# Fitting a Minibinder to a ChrR-like Cupin

Glycine, proline and leucine offer a binder no side-chain charges or hydrogen bonds. A site rich in them has to be recognized largely through its shape, its nonpolar surface and its exposed backbone. That is the problem posed by this patch of strands and loops on a ChrR-like cupin domain-containing protein from Rathayibacter. All structures and binding effects described here are computed, not measured.

Target sequence: MLNQSEHSVPVLFRTLANGGFGESALTFEPLTSDGRSGVEIHRLYTAAETGGSAAAVVRYLPGATAKTHRHTGHELIYVVSGELETEAGRHPAGSLLSLSPDSVHTPRSPLGCLALVVWEKAVQPL

Starting binder, 66 residues: SKKLKKIFREALEEQYGADSPQYKSNEDIAKTWSDEDYRIAIKILIEMLEKDGNKEKAEEFRKELQ

Each design adds mutations to the current lead, the best binder so far, which at first is the starting sequence. Mutations always refer to the binder.

## 1. D28R

Asp28, in the binder's second helix, rests against target Phe21. D28R is predicted to make the binder neither tighter nor looser, so the current lead stays. Arg28 keeps the Phe21 contact and reaches target Gly19, while the backbone of binder Ser25 gains a hydrogen bond to target Ser81. A negative charge seems dispensable here.

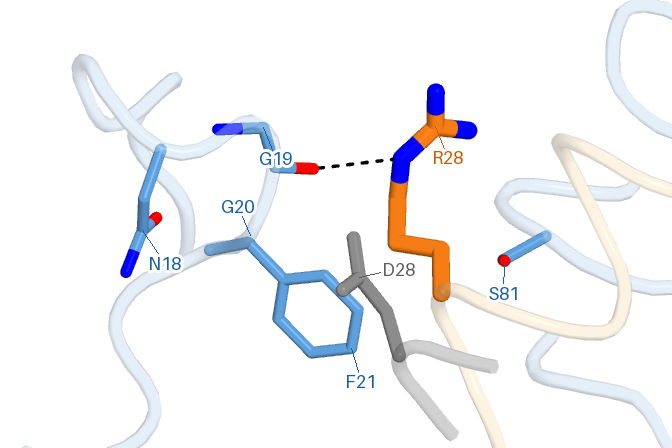
D28R near target Gly19, Phe21 and Ser81, with the old side chain gray, the new one orange and target residues blue. Each close-up shows one of several predicted models, with close polar atoms joined by dashes; a bond that most other predictions lack is treated as absent in the text.

## 2. Y16G + I29Q + I44D + L45R

Binder Tyr16, Ile44 and Leu45 gather around target Leu111. Ile44 also meets target Pro110, and Ile29 covers target Gly112. Following these mutations, the target is expected to be bound far worse than by the current lead. No reliable bound arrangement emerges. Trading large hydrophobic groups for glycine and polar or charged ones probably dismantles the cover over this loop, though no single mutation can be blamed.

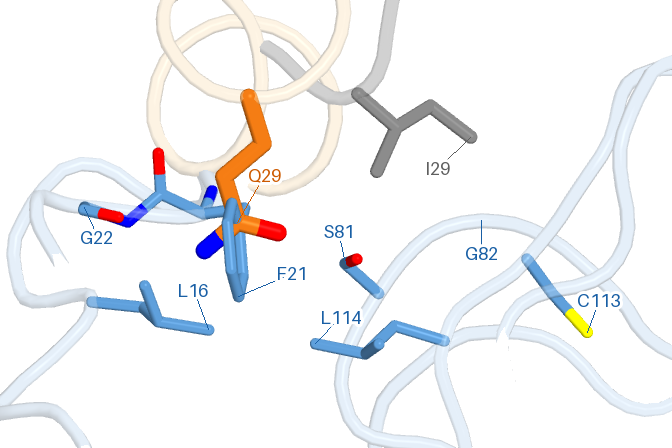
I29Q, overlaid on the earlier design's pose, near target Phe21, Ser81 and Cys113.

## 3. I40K

Ile40, in the third helix, lies against target Pro62. The I40K variant is predicted to roughly match the affinity of the current lead and is not adopted. Lys40 only grazes the proline, which suggests that close packing from this position contributes little.

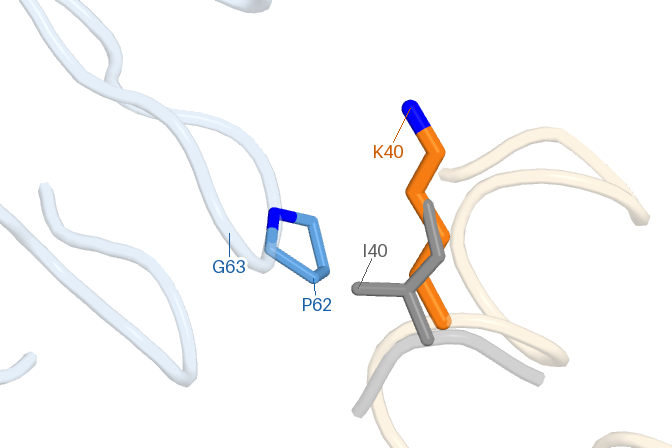
I40K beside target Pro62 and Gly63.

## 4. W33I

Trp33, in the loop between the second and third helices, touches both Pro62 and Leu111 of the target. The modelled grip of the W33I variant loosens greatly, and its position on the target becomes uncertain. The broad indole ring can span two target loops, a distance that isoleucine is probably too small to cover.

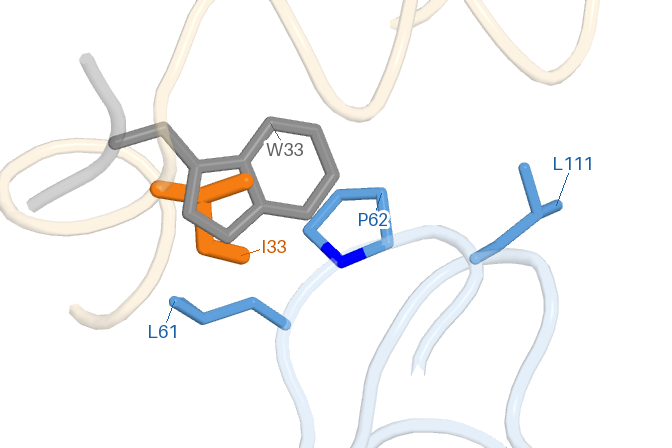
W33I, overlaid on the earlier design's pose, with target Leu61, Pro62 and Leu111.

## 5. M48L

Met48, in the third helix, contacts target Leu111. The prediction flags M48L for a large affinity loss, and no dependable complex is obtained. Both side chains are hydrophobic, so shape is the likelier issue: slender, flexible methionine may fit where the shorter, branched leucine cannot.

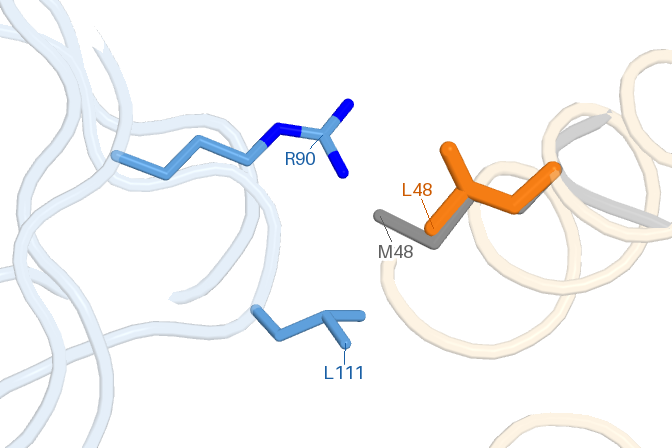
M48L, overlaid on the earlier design's pose, near target Arg90 and Leu111.

## 6. F8Y

Phe8, in the first helix, makes no lasting contact with the target. F8Y is predicted to give a tighter binder, and this design becomes the current lead. Tyr8 also stays off the target, so its contacts do not explain the gain. An effect on the binder's own fold is possible.

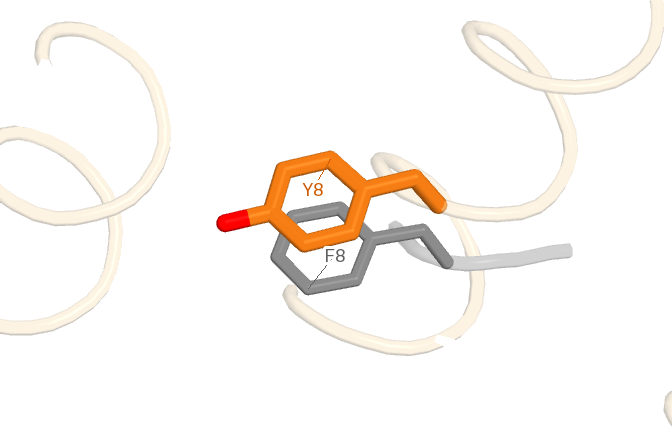
F8Y, with no target residue near enough to be drawn.

## 7. D28R

With Tyr8 in place, binder Asp28 touches target Phe21 and hydrogen-bonds to its backbone. Following D28R, the target is expected to be bound about as well as by the current lead, which is retained. Arg28 bonds instead to the backbone of target Gly19 and lies along Gly20 and Phe21. Backbone offers both donors and acceptors, so one bond may simply substitute for the other.

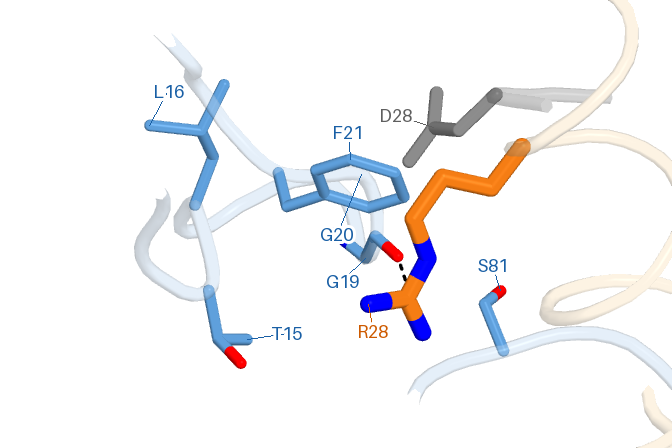
D28R alongside target Gly19, Gly20 and Phe21.

## 8. S25H + K31M

In the second helix, Ser25 touches target Ser81 and hydrogen-bonds to the Gly82 backbone, while Lys31 brushes target Phe21. The variant is predicted to lose affinity. His25 shifts to target Gly19 and Gly20, bonding to the latter's backbone, and the Met31 backbone bonds to target Arg59. Binder Ile29 trades target Ser81 for Gly82. The new bonds may not repay the loss of serine's close fit, although the two mutations cannot be separated.

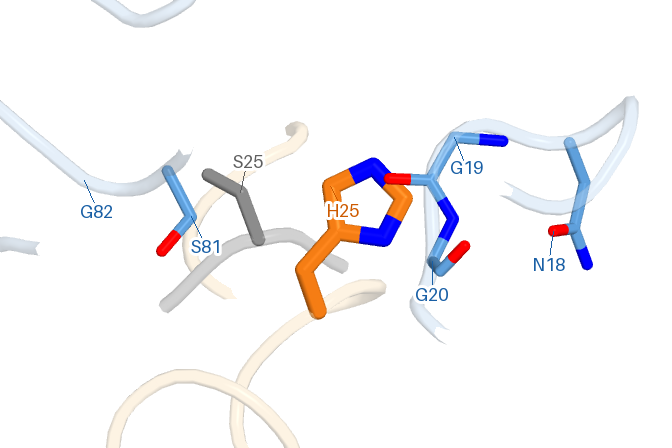
S25H among target Gly19, Gly20, Ser81 and Gly82.

## 9. N26V

Asn26, in the second helix, makes only glancing contact with target Gly82, Leu111 and Gly112. With N26V, the computed grip loosens sharply. Val26 has no persistent target contact, and binder Ser25 no longer nestles against target Ser81. Valine branches close to the backbone and has no polar side-chain group, so it may disturb how this helix seats.

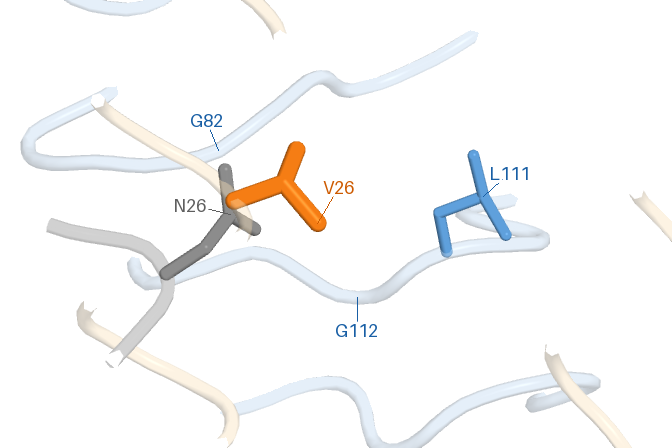
N26V near target Gly82, Leu111 and Gly112.

## 10. D28E + A41T

Asp28 touches target Phe21 and bonds to its backbone, and Ala41, in the third helix, sits against target Pro62. The pair is flagged for a large predicted affinity loss. The variant cannot be placed reliably on the target. Since position 28 tolerates arginine, crowding of Pro62 by Thr41 is the more natural suspect, but neither mutation is tested alone.

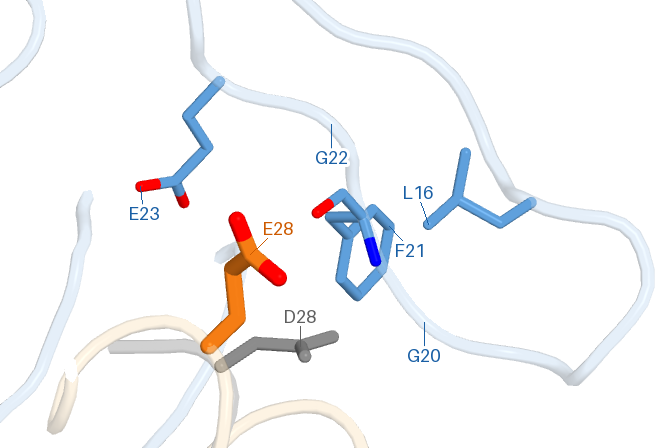
D28E near target Gly20, Phe21 and Glu23.

## 11. P21R + K24E + S25L + I29L

All four positions lie in the second helix. Pro21 is clear of the target, Lys24 touches target Asn18, Ser25 engages target Ser81 and Gly82, and Ile29 meets target Phe21, Ser81 and Gly112. Together the mutations are predicted to make a much looser binder.

Arg21 and Glu24 merely skim target Gly19 and Asn18, respectively. Leu25 touches target Gly20 and Ser81 but lacks the Gly82 hydrogen bond, and Leu29 contacts target Gly112 and Cys113. The missing bond and the altered packing could both contribute.

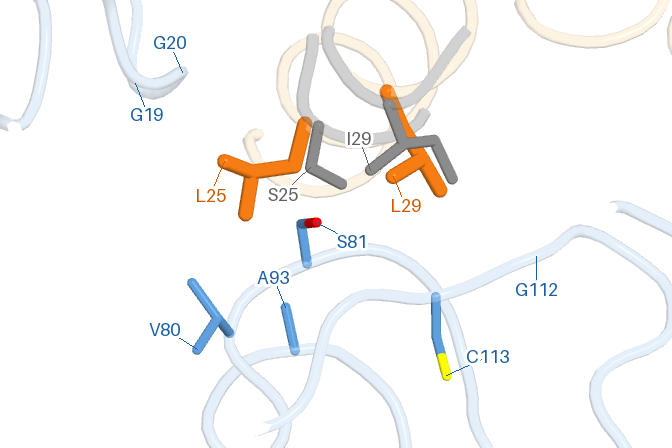
I29L and S25L with target Gly20, Ser81, Gly112 and Cys113.

## 12. N26H + D37N

Asn26 lightly touches target Gly82, Leu111 and Gly112, and Asp37, in the third helix, leans on target Pro62. Following N26H + D37N, the target is expected to be bound better, and both mutations join F8Y in the current lead. His26 settles against Gly82 and Leu111, while Asn37 keeps the proline contact. The flat imidazole may fill space that asparagine leaves open, and a neutral amide may be easier to hold beside proline than a carboxylate. Either or both could be responsible.

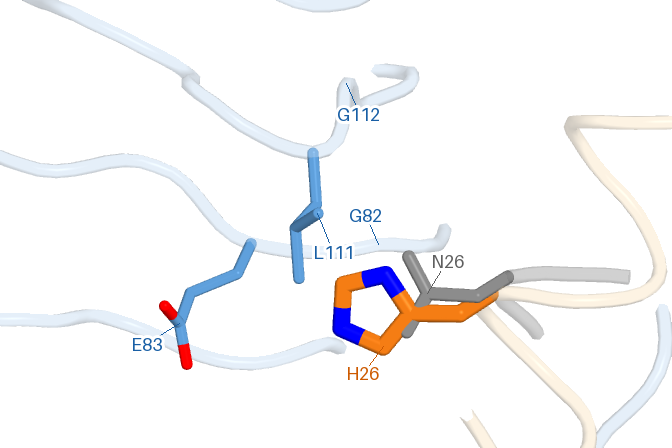
N26H beside target Gly82, Glu83, Leu111 and Gly112.

## 13. D28R + T32S

Asp28 lies along target Gly20 and Phe21, bonding to the Phe21 backbone, and binder loop residue Thr32 hydrogen-bonds to target Arg59. This variant is predicted to lose much affinity. Arg28 retains only its packing against Phe21, and Ser32 hardly reaches Arg59. The binder shifts, losing the Lys24 contact with target Asn18 and the Ser25 bonds to target Ser81 and Gly82.

D28R alone is neutral in earlier backgrounds, which points toward T32S or the combination. Threonine's methyl group may help orient the loop toward Arg59.

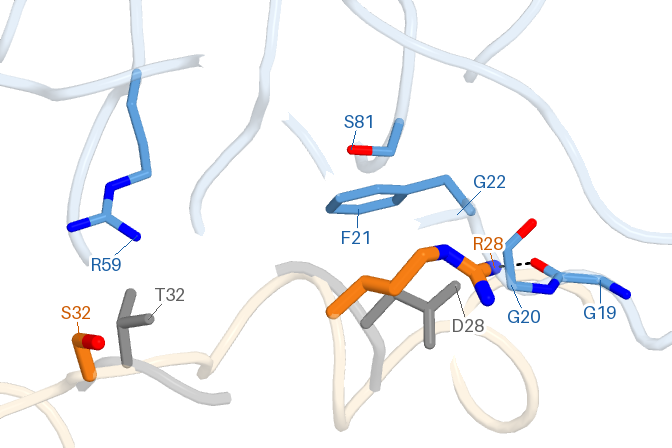
D28R and T32S with target Gly20, Phe21, Arg59 and Ser81.

## 14. Q15K + E27M + K31A + I40T

Gln15 in the first helix and Glu27 and Lys31 in the second have no regular target partners, while Ile40 touches target Pro62. The modelled grip tightens, and all four mutations enter the current lead. Thr40 still meets Pro62, and the other three remain out of contact.

Elsewhere, binder Lys24 leaves target Asn18 to touch Ala17 and bond to the Leu16 backbone. Binder Asp28 gains contact with target Gly19 but loses its bond to Phe21, and binder Tyr16 eases away from target Leu111. The benefit may come from this reseating, but it cannot be assigned to one mutation.

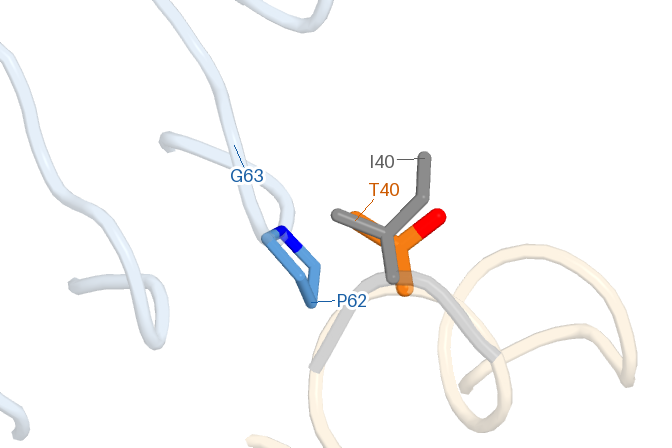
I40T beside target Pro62 and Gly63.

## 15. S25G + D28E

Ser25 bonds to the backbone of target Gly82, and Asp28 runs along target Gly19 to Phe21, bonding to the Gly20 backbone. The prediction flags an affinity loss. Gly25, through its backbone, and Glu28 both bond to target Ser81 instead. Glu28 keeps the old packing, but binder Lys24 loses target Leu16 and Ala17. Removing the hydroxyl and lengthening the acid plausibly upset the match to the target backbone, and glycine may also weaken the helix.

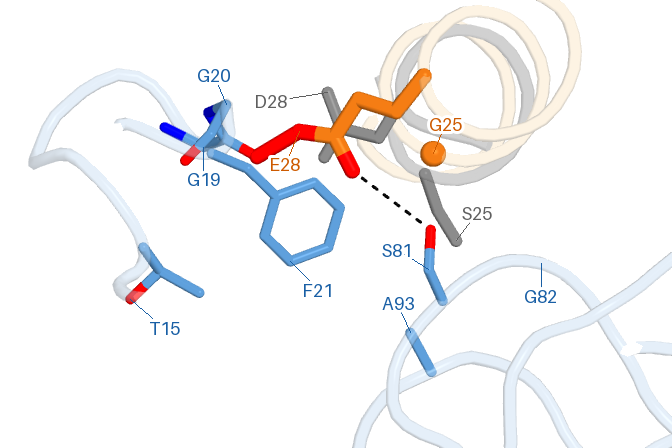
D28E and S25G with target Gly20, Phe21, Ser81 and Gly82.

## 16. W33V + N37L

Trp33 bridges target Pro62 and Leu111, and Asn37 also touches Pro62. Following W33V + N37L, the target is expected to be bound far worse. Val33 reaches only Pro62, and Leu37 moves to target Leu61. Binder Ile29 picks up target Cys113, but Lys24 loses target Leu16 and Ala17, and Asp28 loses its bond to target Gly20. Read alongside W33I, this suggests that a small aliphatic group cannot replace the indole, though Leu37 may add to the cost.

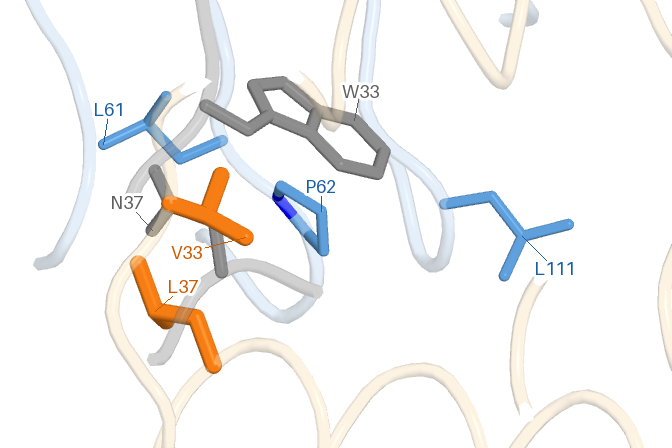
W33V and N37L with target Leu61, Pro62 and Leu111.

## 17. A41E + I44V

Ala41 faces target Pro62, and Ile44 covers target Pro110 and Leu111. The variant is predicted to lose a great deal of affinity, and no trustworthy binding geometry is found. Glutamate probably brings bulk and charge into a snug nonpolar spot, while valine trims a hydrophobic contact. Their separate shares are unknown.

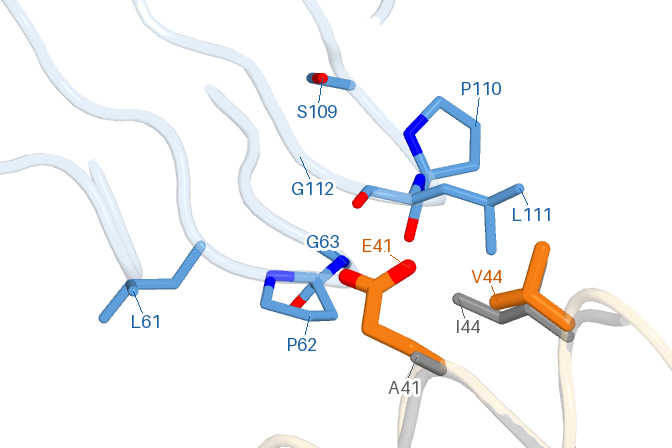
I44V and A41E, overlaid on the earlier design's pose, near target Pro62, Pro110 and Leu111.

## 18. Y16H + H26R

Tyr16, in the first helix, now just brushes target Leu111, while His26 rests on target Gly82 and Leu111. The computed grip loosens, and the current lead stands. His16 has no stable target contact. Arg26 keeps Leu111 and forms a salt bridge with target Glu83, but gives up Gly82, and binder Lys24 loses target Leu16 and Ala17. Surface charge pairs compete with water, so this one may return less than the two mutations cost.

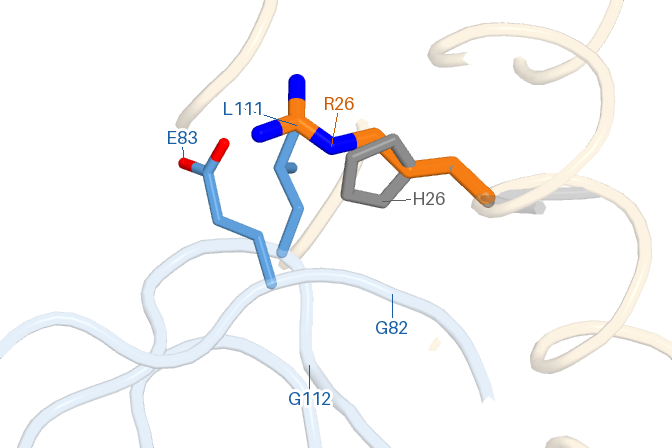
H26R beside target Gly82, Glu83 and Leu111.

## What this target wants from a binder

The best design overall is design 14, which carries F8Y + Q15K + N26H + E27M + K31A + D37N + I40T. It is predicted to bind far better than the starting binder, and its interface is modelled with confidence.

Final sequence: SKKLKKIYREALEEKYGADSPQYKSHMDIAATWSDENYRTAIKILIEMLEKDGNKEKAEEFRKELQ

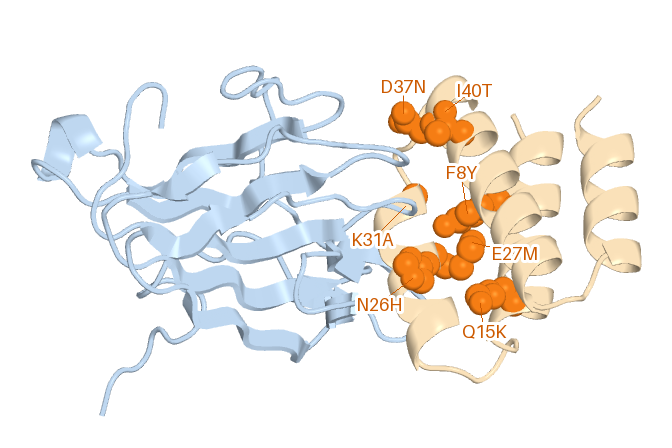
The whole final complex, with the target pale blue, the binder pale orange and side chains that differ from the start as orange spheres.

The predictions favor a closely fitted hydrophobic surface over target Pro62, Pro110, Leu111 and Gly112. On the binder, the clearest needs are a broad aromatic ring at Trp33 and a flexible nonpolar chain at Met48, each supported by a single mutation. Combined mutations also argue for keeping Ala41 small and Ile29, Ile44 and Leu45 hydrophobic.

Around that core, they favor polar binder residues with the reach to meet their target partners: Ser25 for the Gly82 backbone, Thr32 for Arg59 and Lys24 for the Leu16 backbone. Histidine at position 26 is favored in company with Asn37, and Tyr8 helps without steady contact. Position 28 can take aspartate or arginine when changed alone, and position 40 tolerates polar side chains.

The predictions disfavor shrinking Trp33, placing leucine at 48 or valine at 26, and combinations that replace Ser25 or bring charge into the core. They also caution against trusting a new hydrogen bond or salt bridge when it comes at the expense of the existing fit.